Client: The target is the cyanophage outer membrane protein-like beta-barrel domain-containing protein, possibly just one domain of it, and the binder is an 85-residue minibinder. These are the sequences.
Target sequence: MKKIALAALALTASATPAFAGPYVESKHEFKGTDEDFSKQVHQGRVGYEWKMGKASPYIEGGLGYSVPDGGEGETFTALEIGSKYKITDSFSAYAKYENIFQKDDTRDWKVELGTKYKF
Starting design: QAQFFDDDDSDDAREAAAVTAVIIGRAILQQAIAEGGSPRALRQARRVLRDARRLLEKVDDGDDDEINDAMTDFLRAFFRYRRDN

The two are predicted to dock like this:
């Protein structure tokens, strides 16, 4: 078990379980370069978020539609688990792990780590 | 140029996700017990926790496909639980 996993465990292990707060989310991306529009991505997601002390673990699932410029649109399914951590008033972090299931049965995965410090 | 992040950081992030899954699975089962869940609801909650523990095992000793399969199994079990309960 590594430093990030130990920190996540310590933050969540110090809190009692609570009811999950359900939420819905939509996300709309328009991507391109300096000269060209490249693609659009549109998603609808449902999720559940717990409050466990300084940690807010969550689970999301959803459907999306991706349309490359000059190409046919494709649907996809997304499944994600992650957590947000308010380590101090000035310092927060997050980690998430996502799988995307494409129409052609390929599966893409993504891990994302981030930190934020407020001056 | 030196790498800022590498494959070890990716493995650490998936391990953190697996630990998170186990914590969520424990919370779900505890809540289902506290609410007096039906035998079916309790079986489904126990499945969520079981799949979370399997994800944690696969992060330690599985390849990418096994880890992704275990993650998917856990999340599908979770959403099945929520759909039915």
């Amino acid at each position: 078990m590594k430093k990030i996993a130990l920190a996540a465990l310590a933050l969540t292990a110090s809190a009692t379980p609570a009811f999950a707060g359900p939420y819905v989310e939509s996300k709309h991306e328009f991507k391109g370069t300096d000269e060209d529009f490249s693609k659009q991505v549109h998603q609808g997601r449902v999720g559940y978020e717990w409050k466990m002390g300084k940690a807010s673990p969550y689970i999301e699932g959803g459907l999306g539609y991706s349309v490359p410029d000059g190409g046919e649109g494709e649907t996809f399914t997304a499944l994600e688990i992650g957590s947000k951590y308010k380590i101090t008033d000035s310092f927060s972090a997050y980690a998430k792990y996502e799988n995307i299931f494409q129409k052609d049965d390929t599966r893409d995965w993504k891990v994302e780590l981030g930190t934020k410090y407020k001056f | 140029q030196a790498q800022f992040f590498d494959d070890d950081d990716s493995d650490d992030a998936r391990e953190a996700a697996a630990v998170t899954a186990v914590i969520i699975g424990r919370a779900i089962l505890q809540q289902a017990i506290a609410e007096g869940g039906s035998p079916r609801a309790l079986r489904q909650a126990r499945r969520v926790l079981r799949d979370a523990r399997r994800l944690l095992e696969k992060v330690d000793d599985g390849d990418d496909d096994e880890i992704n399969d275990a993650m998917t199994d856990f999340l599908r079990a979770f959403f099945r639980y929520r759909r039915d309960n």
What does the binder face, and where do the answers come from?

Consultant: The name points to a beta-barrel, a sheet of strands closed into a cylinder. The site has two parts: a short helix near the target's start, with K3, I4, A5, A8, L9 and T12, and a broad face of strands. On the strands, greasy and aromatic residues such as W50, I59, L79, Y97 and W109 sit beside polar or charged ones such as N99 and R107. The binder lays its helices 1 and 3 against this surface. Both the structures and the verdicts on binding are computed, the verdicts from a predicted score for the interface, and nothing here is measured.

Client: The first trial pairs E35L, on helix 1, with R82A, near the end of helix 3. What happens?

Consultant: Predicted binding is reduced, so the working design stays as it is. Binder R82 lies against target Y48, while E35 has no steady target contact. With both substitutions in place, the model finds no dependable placement for either new side chain. Alanine is too short to replace arginine's reach, which may matter, but the pair can't be separated.

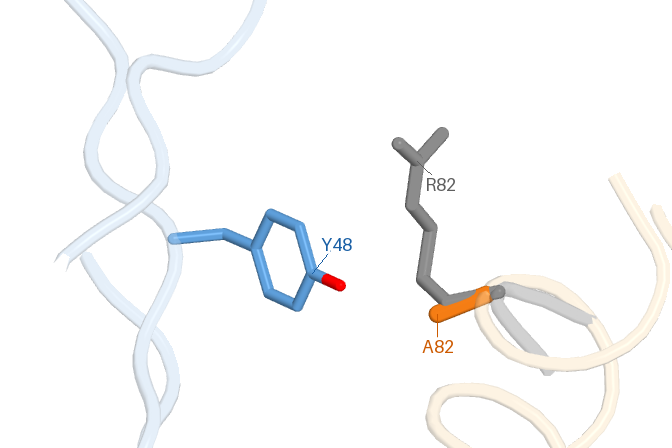
R82A beside target residue Y48, with the old side chain in gray, the new one in orange and the target in blue. These views use one predicted model apiece and draw its polar contacts as dashes; some don't hold up in repeat predictions, and the text doesn't count them.

Client: The second trial makes R14E and E35R together, both on helix 1. Does that help?

Consultant: No, predicted binding is reduced, and neither substitution is kept. In the working design, R14 rests against the target's Y97, W109 and V111. Glutamate there has no reliable modelled position, and R35 has none either. Reversing the charge at position 14 is a possible cause, though this trial alone can't assign it.

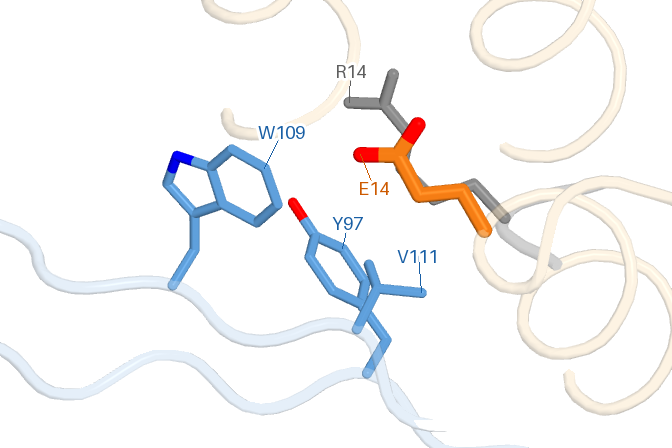
R14E near target residues Y97, W109 and V111.

Client: Next is V19I, a single substitution on helix 1. How does the larger side chain do?

Consultant: Predicted binding is essentially unchanged, and the working design keeps V19. Valine touches target L9, and isoleucine touches the same residue. Both are greasy and branched, so the extra carbon probably adds little.

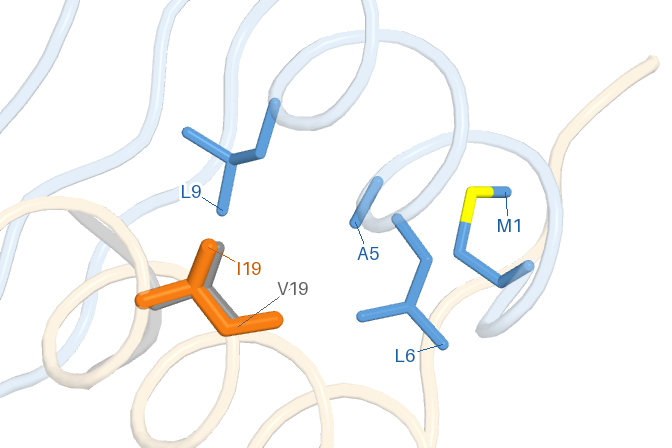
V19I near the target's helix residues A5, L6 and L9, with M1 close by.

Client: The fourth trial returns to position 14 with R14D alone. What does aspartate do there?

Consultant: It leaves predicted binding reduced, and R14 stays. The arginine's contacts with Y97, W109 and V111 can't be replaced with any confidence in the model. Aspartate is both shorter and oppositely charged, and either difference could explain the loss. This time no second substitution shares the blame.

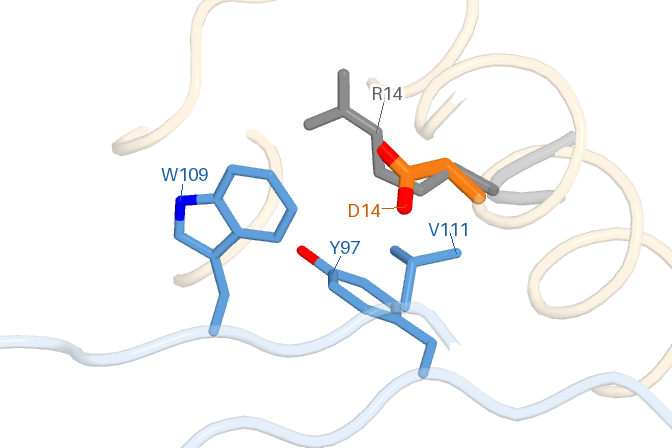
R14D near target residues Y97, W109 and V111.

Client: Trial five is R76Y, on helix 3. What does the tyrosine change?

Consultant: Predicted binding is improved, and Y76 joins the working design. The old arginine has no steady contact with the target, whereas the tyrosine lies against L79. A likely reason is that an aromatic ring suits a greasy neighbour better than a charged chain does. The gain comes even though binder I28 loses its contact with W50.

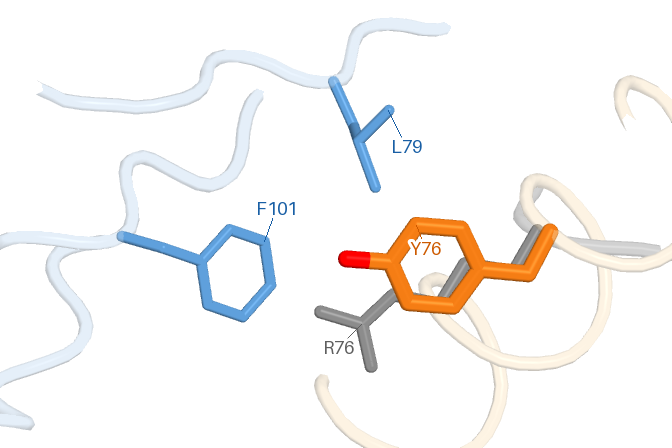
R76Y near target residues L79 and F101.

Client: The sixth trial is M71L, also on helix 3. Is leucine a fair exchange for methionine?

Consultant: It is a favorable one: predicted binding is improved, and L71 is carried forward. The contacts don't plainly say why. M71 reaches L79, E80, Y97, E98 and N99, while L71 keeps only Y97. Elsewhere, I28 regains W50 and L75 gains E80, but R14 and D64 lose W109, and A27 loses P17. A count of contacts would have pointed the other way.

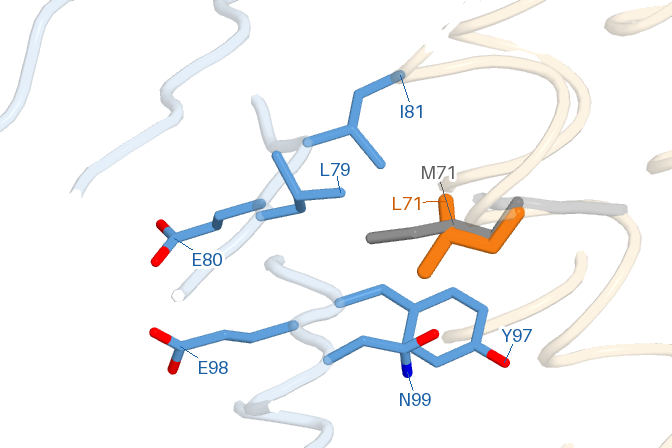
M71L near target residues L79, E80, I81, Y97, E98 and N99.

Client: Trial seven combines N68D and F79L, both on helix 3. How does the pair fare?

Consultant: Predicted binding is greatly reduced, and both substitutions are dropped. N68 hydrogen-bonds to the target's Y97 and N99 and lies against R107 and W109. F79 covers Y48, I59, E60, G61 and L79. Neither replacement has a trustworthy modelled position. The pair disturbs a polar contact point and a large aromatic one at once, so the damage can't be divided between them.

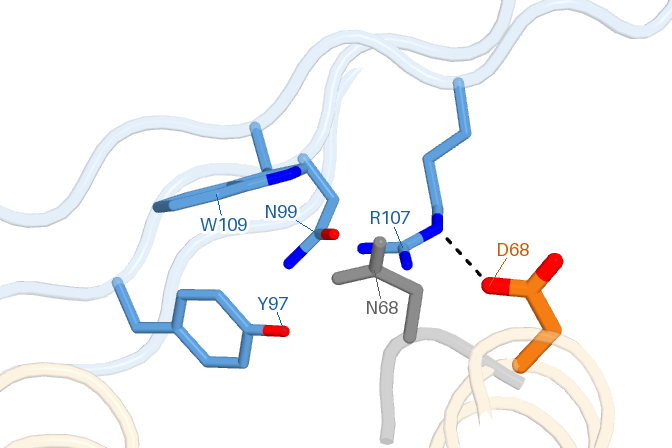
N68D near target residues Y97, N99, R107 and W109.

Client: Trial eight is F78I, a little further along helix 3 and made alone. Can isoleucine stand in for phenylalanine?

Consultant: Not by this prediction: binding is greatly reduced, and F78 stays. The phenylalanine sits against Y48, W50 and I59, and the isoleucine finds no confident place there. Both side chains are greasy, so greasiness alone seems not to be enough. The ring's size and aromatic character probably matter beside a tyrosine and a tryptophan.

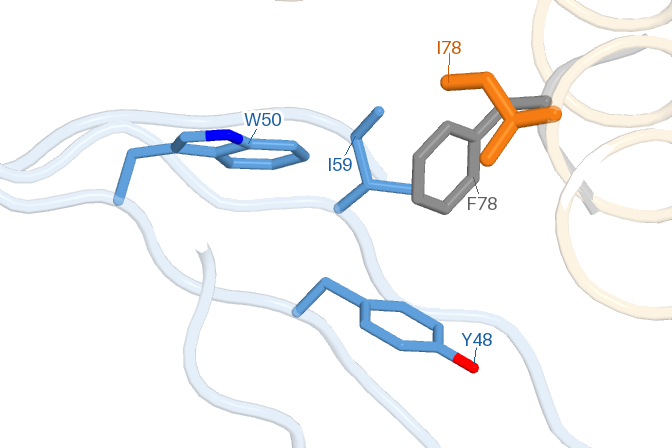
F78I near target residues Y48, W50 and I59.

Client: The ninth trial puts A17V on helix 1 together with R82E on helix 3. What is the result?

Consultant: Predicted binding is greatly reduced, and the working design is untouched. A17 touches Y97 and R82 touches Y48, but the model places neither new side chain reliably. Valine is bulkier than alanine, and glutamate reverses arginine's charge. Either change could be at fault, and the trial doesn't show which.

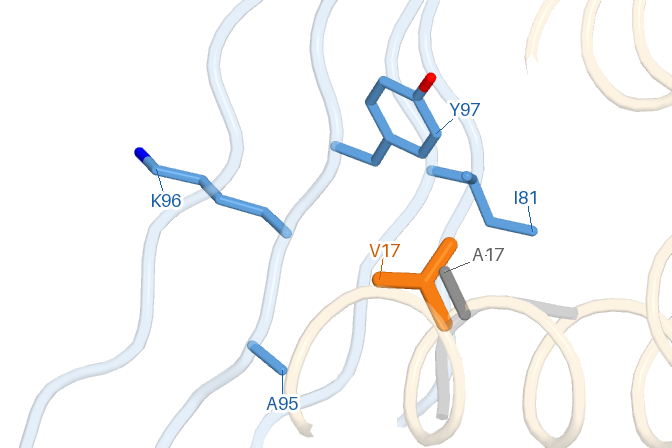
A17V near target residues I81, A95, K96 and Y97.

Client: Trial ten is Q3N, in the loop before helix 1. Does it register at all?

Consultant: Hardly: predicted binding is unchanged, and Q3 is retained. Neither glutamine nor asparagine has a steady contact with the target. The one listed difference is that binder D12 no longer touches I4. Swapping similar polar side chains away from the interface would be expected to matter little.

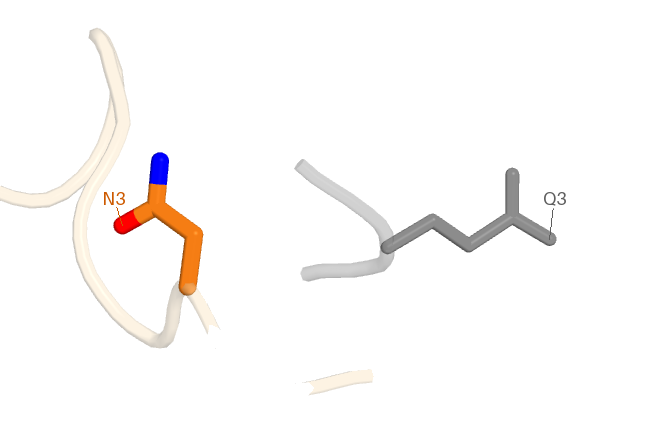
Q3N in the binder's opening loop, with no target residue close enough to be drawn.

Client: Trial eleven makes two substitutions on helix 1, E15K and I23A. What do they do together?

Consultant: Together they leave predicted binding improved, so K15 and A23 both enter the working design. On paper they give up contacts: E15 loses A5, and position 23 keeps M52 but drops L9 and T12. In return, I24 reaches I81, A27 reaches P17 and L71 reaches N99. The smaller alanine may let the helix settle better, but the trial doesn't isolate it.

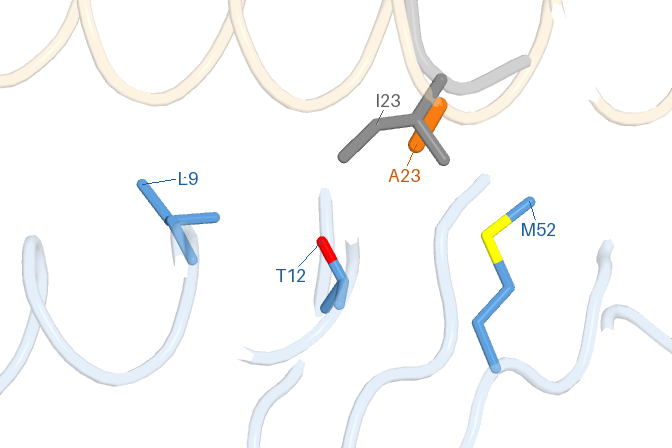
I23A near target residues L9, T12 and M52.

Client: Trial twelve is L75F, on helix 3. Does a larger greasy side chain gain anything?

Consultant: It gains contacts, yet predicted binding is greatly reduced, and L75 remains. Leucine touches I59, L79 and E80, while phenylalanine touches I59, E60, G61 and L79. Meanwhile T72 loses its hydrogen bonds to N99 and R107, and I24 loses I59. The bulkier ring probably disturbs its neighbours more than its own contacts repay.

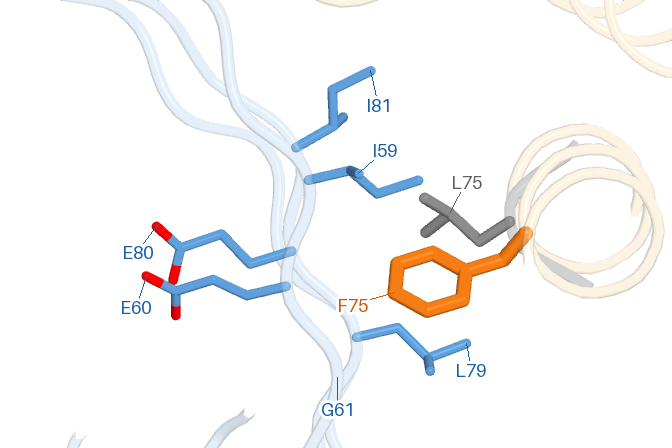
L75F near target residues I59, E60, G61, L79, E80 and I81.

Client: Trial thirteen takes R14H and A23S together, both on helix 1. What is the outcome?

Consultant: Predicted binding is greatly reduced, and neither is adopted. R14 touches Y97 and V111 in the working design, and A23 touches M52. Histidine and serine both lack a confident modelled placement. Histidine is shorter than arginine and less reliably charged, which may count against it, but the serine could also contribute.

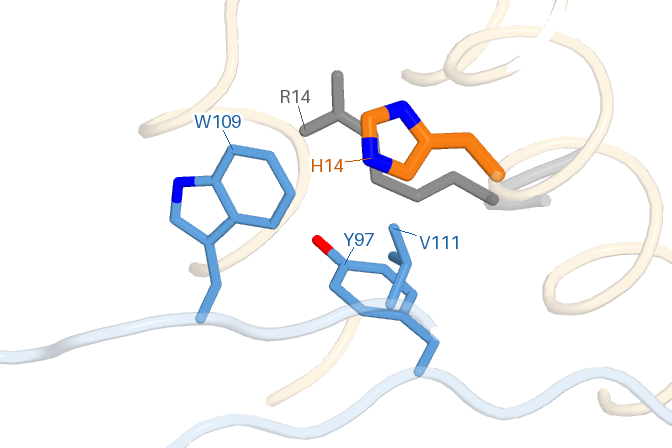
R14H near target residues Y97, W109 and V111.

Client: Trial fourteen turns position 15 back with K15E and adds R82K on helix 3. Where does that lead?

Consultant: To improved predicted binding, and E15 and K82 are carried forward. K15 has no steady contact, whereas E15 touches A5 and K2 and forms a salt bridge with K2. K82 lies against Y48 just as R82 does. The opposite charges at E15 and K2 are a plausible source of the gain, though the two substitutions arrive together.

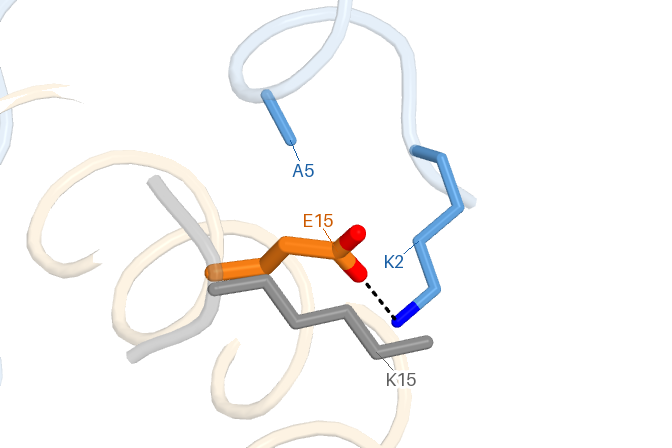
K15E near target residues K2 and A5.

Client: Trial fifteen pairs F5N, in the opening loop, with F74M on helix 3. What becomes of losing two rings?

Consultant: Predicted binding is improved, and N5 and M74 both join the working design. F5 only grazes L113, and N5 touches nothing steadily. F74 sits on I59 and I81, where M74 makes only light contact. Elsewhere, D9 picks up L113, and the backbone of N68 hydrogen-bonds to Y97. These contacts don't fully explain the gain, and it belongs to the pair.

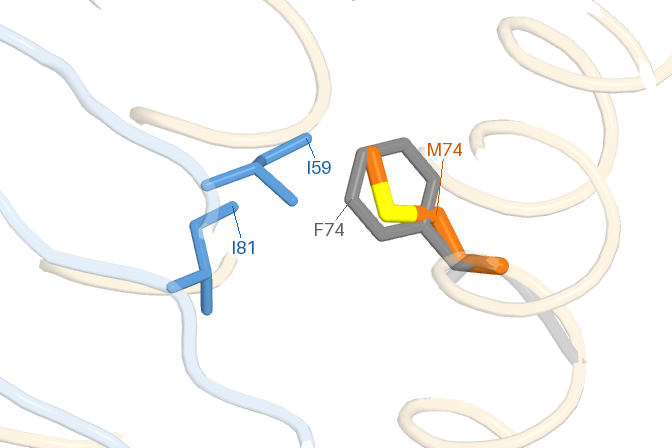
F74M near target residues I59 and I81.

Client: Trial sixteen is K82R alone, putting arginine back at position 82. Does it matter which one sits there?

Consultant: Apparently not: predicted binding is unchanged, and the working design keeps K82. Both side chains lie against Y48, and both are long and positively charged. Two backbone hydrogen bonds disappear, from A16 to Y85 and from N68 to R107, without a visible cost. The result also hints that K15E did more than R82K in the fourteenth trial.

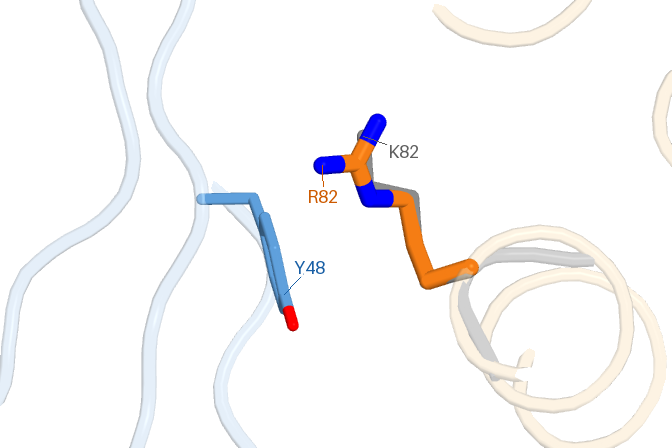
K82R beside target residue Y48.

Client: Trial seventeen is R14S, again on its own. What does a small polar side chain do at position 14?

Consultant: It leaves predicted binding greatly reduced, and R14 stays. Arginine touches Y97 and V111, while serine only brushes Y97. Nearby, D12 loses its hydrogen bonds to the backbones of K3 and I4, and E15 loses A5. Serine has neither arginine's length nor its charge, which fits the earlier losses at this position.

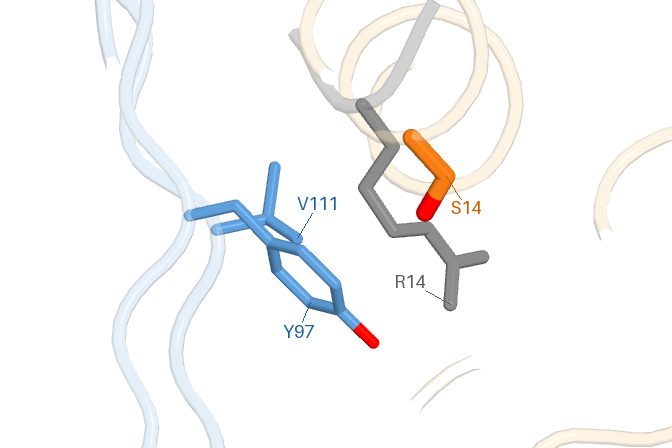
R14S near target residues Y97 and V111.

Client: Which design stands as the best overall, and how does it differ from the start?

Consultant: It is the working design reached in trial fifteen, with F5N, I23A, M71L, F74M, R76Y and R82K relative to the start. E15 is back to its original identity. Its predicted binding is far better than the starting design's.
Final design: QAQFNDDDDSDDAREAAAVTAVAIGRAILQQAIAEGGSPRALRQARRVLRDARRLLEKVDDGDDDEINDALTDMLYAFFRYKRDN

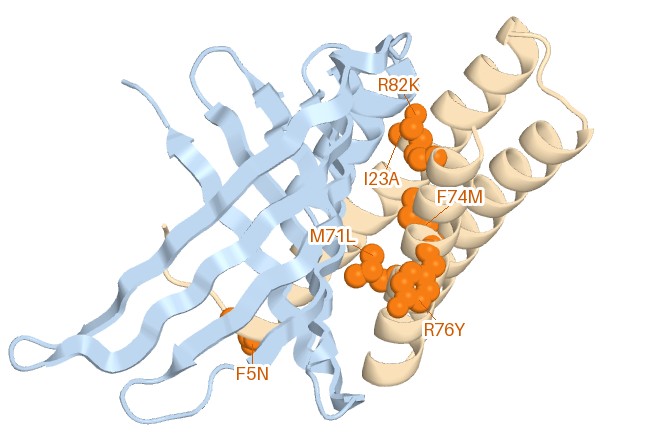
The whole final complex, with the target in pale blue, the binder in pale orange and the changed side chains as orange spheres.

Client: What, then, does this target want from a binder?

Consultant: The predictions favor two helices with different duties. On helix 1, position 14 wants arginine's long, positive side chain beside Y97 and V111: aspartate and serine fail there alone, and glutamate and histidine fail in pairs. Position 15 seems to want an acid facing K2, and position 23 seems to accept a small alanine, though both lessons come from paired trials. Position 19 takes valine or isoleucine equally.

Helix 3 needs closely fitted greasy side chains. The predictions favor phenylalanine at 78, against Y48, W50 and I59, and leucine rather than phenylalanine at 75. They also favor leucine at 71 and tyrosine at 76, next to L79. Position 82 does equally well with lysine or arginine against Y48, while alanine and glutamate appear only in pairs that lose. N68, F79 and A17 are best left alone, since the pairs that change them do badly, even if the culprit is unproven.

What to avoid is losing the positive charge at 14, trimming the ring at 78, or adding bulk at 75 merely to collect contacts. L75F touches more of the target itself and still scores far worse, while M71L touches less and does better. Fit across the whole interface seems to count for more than the reach of any one side chain.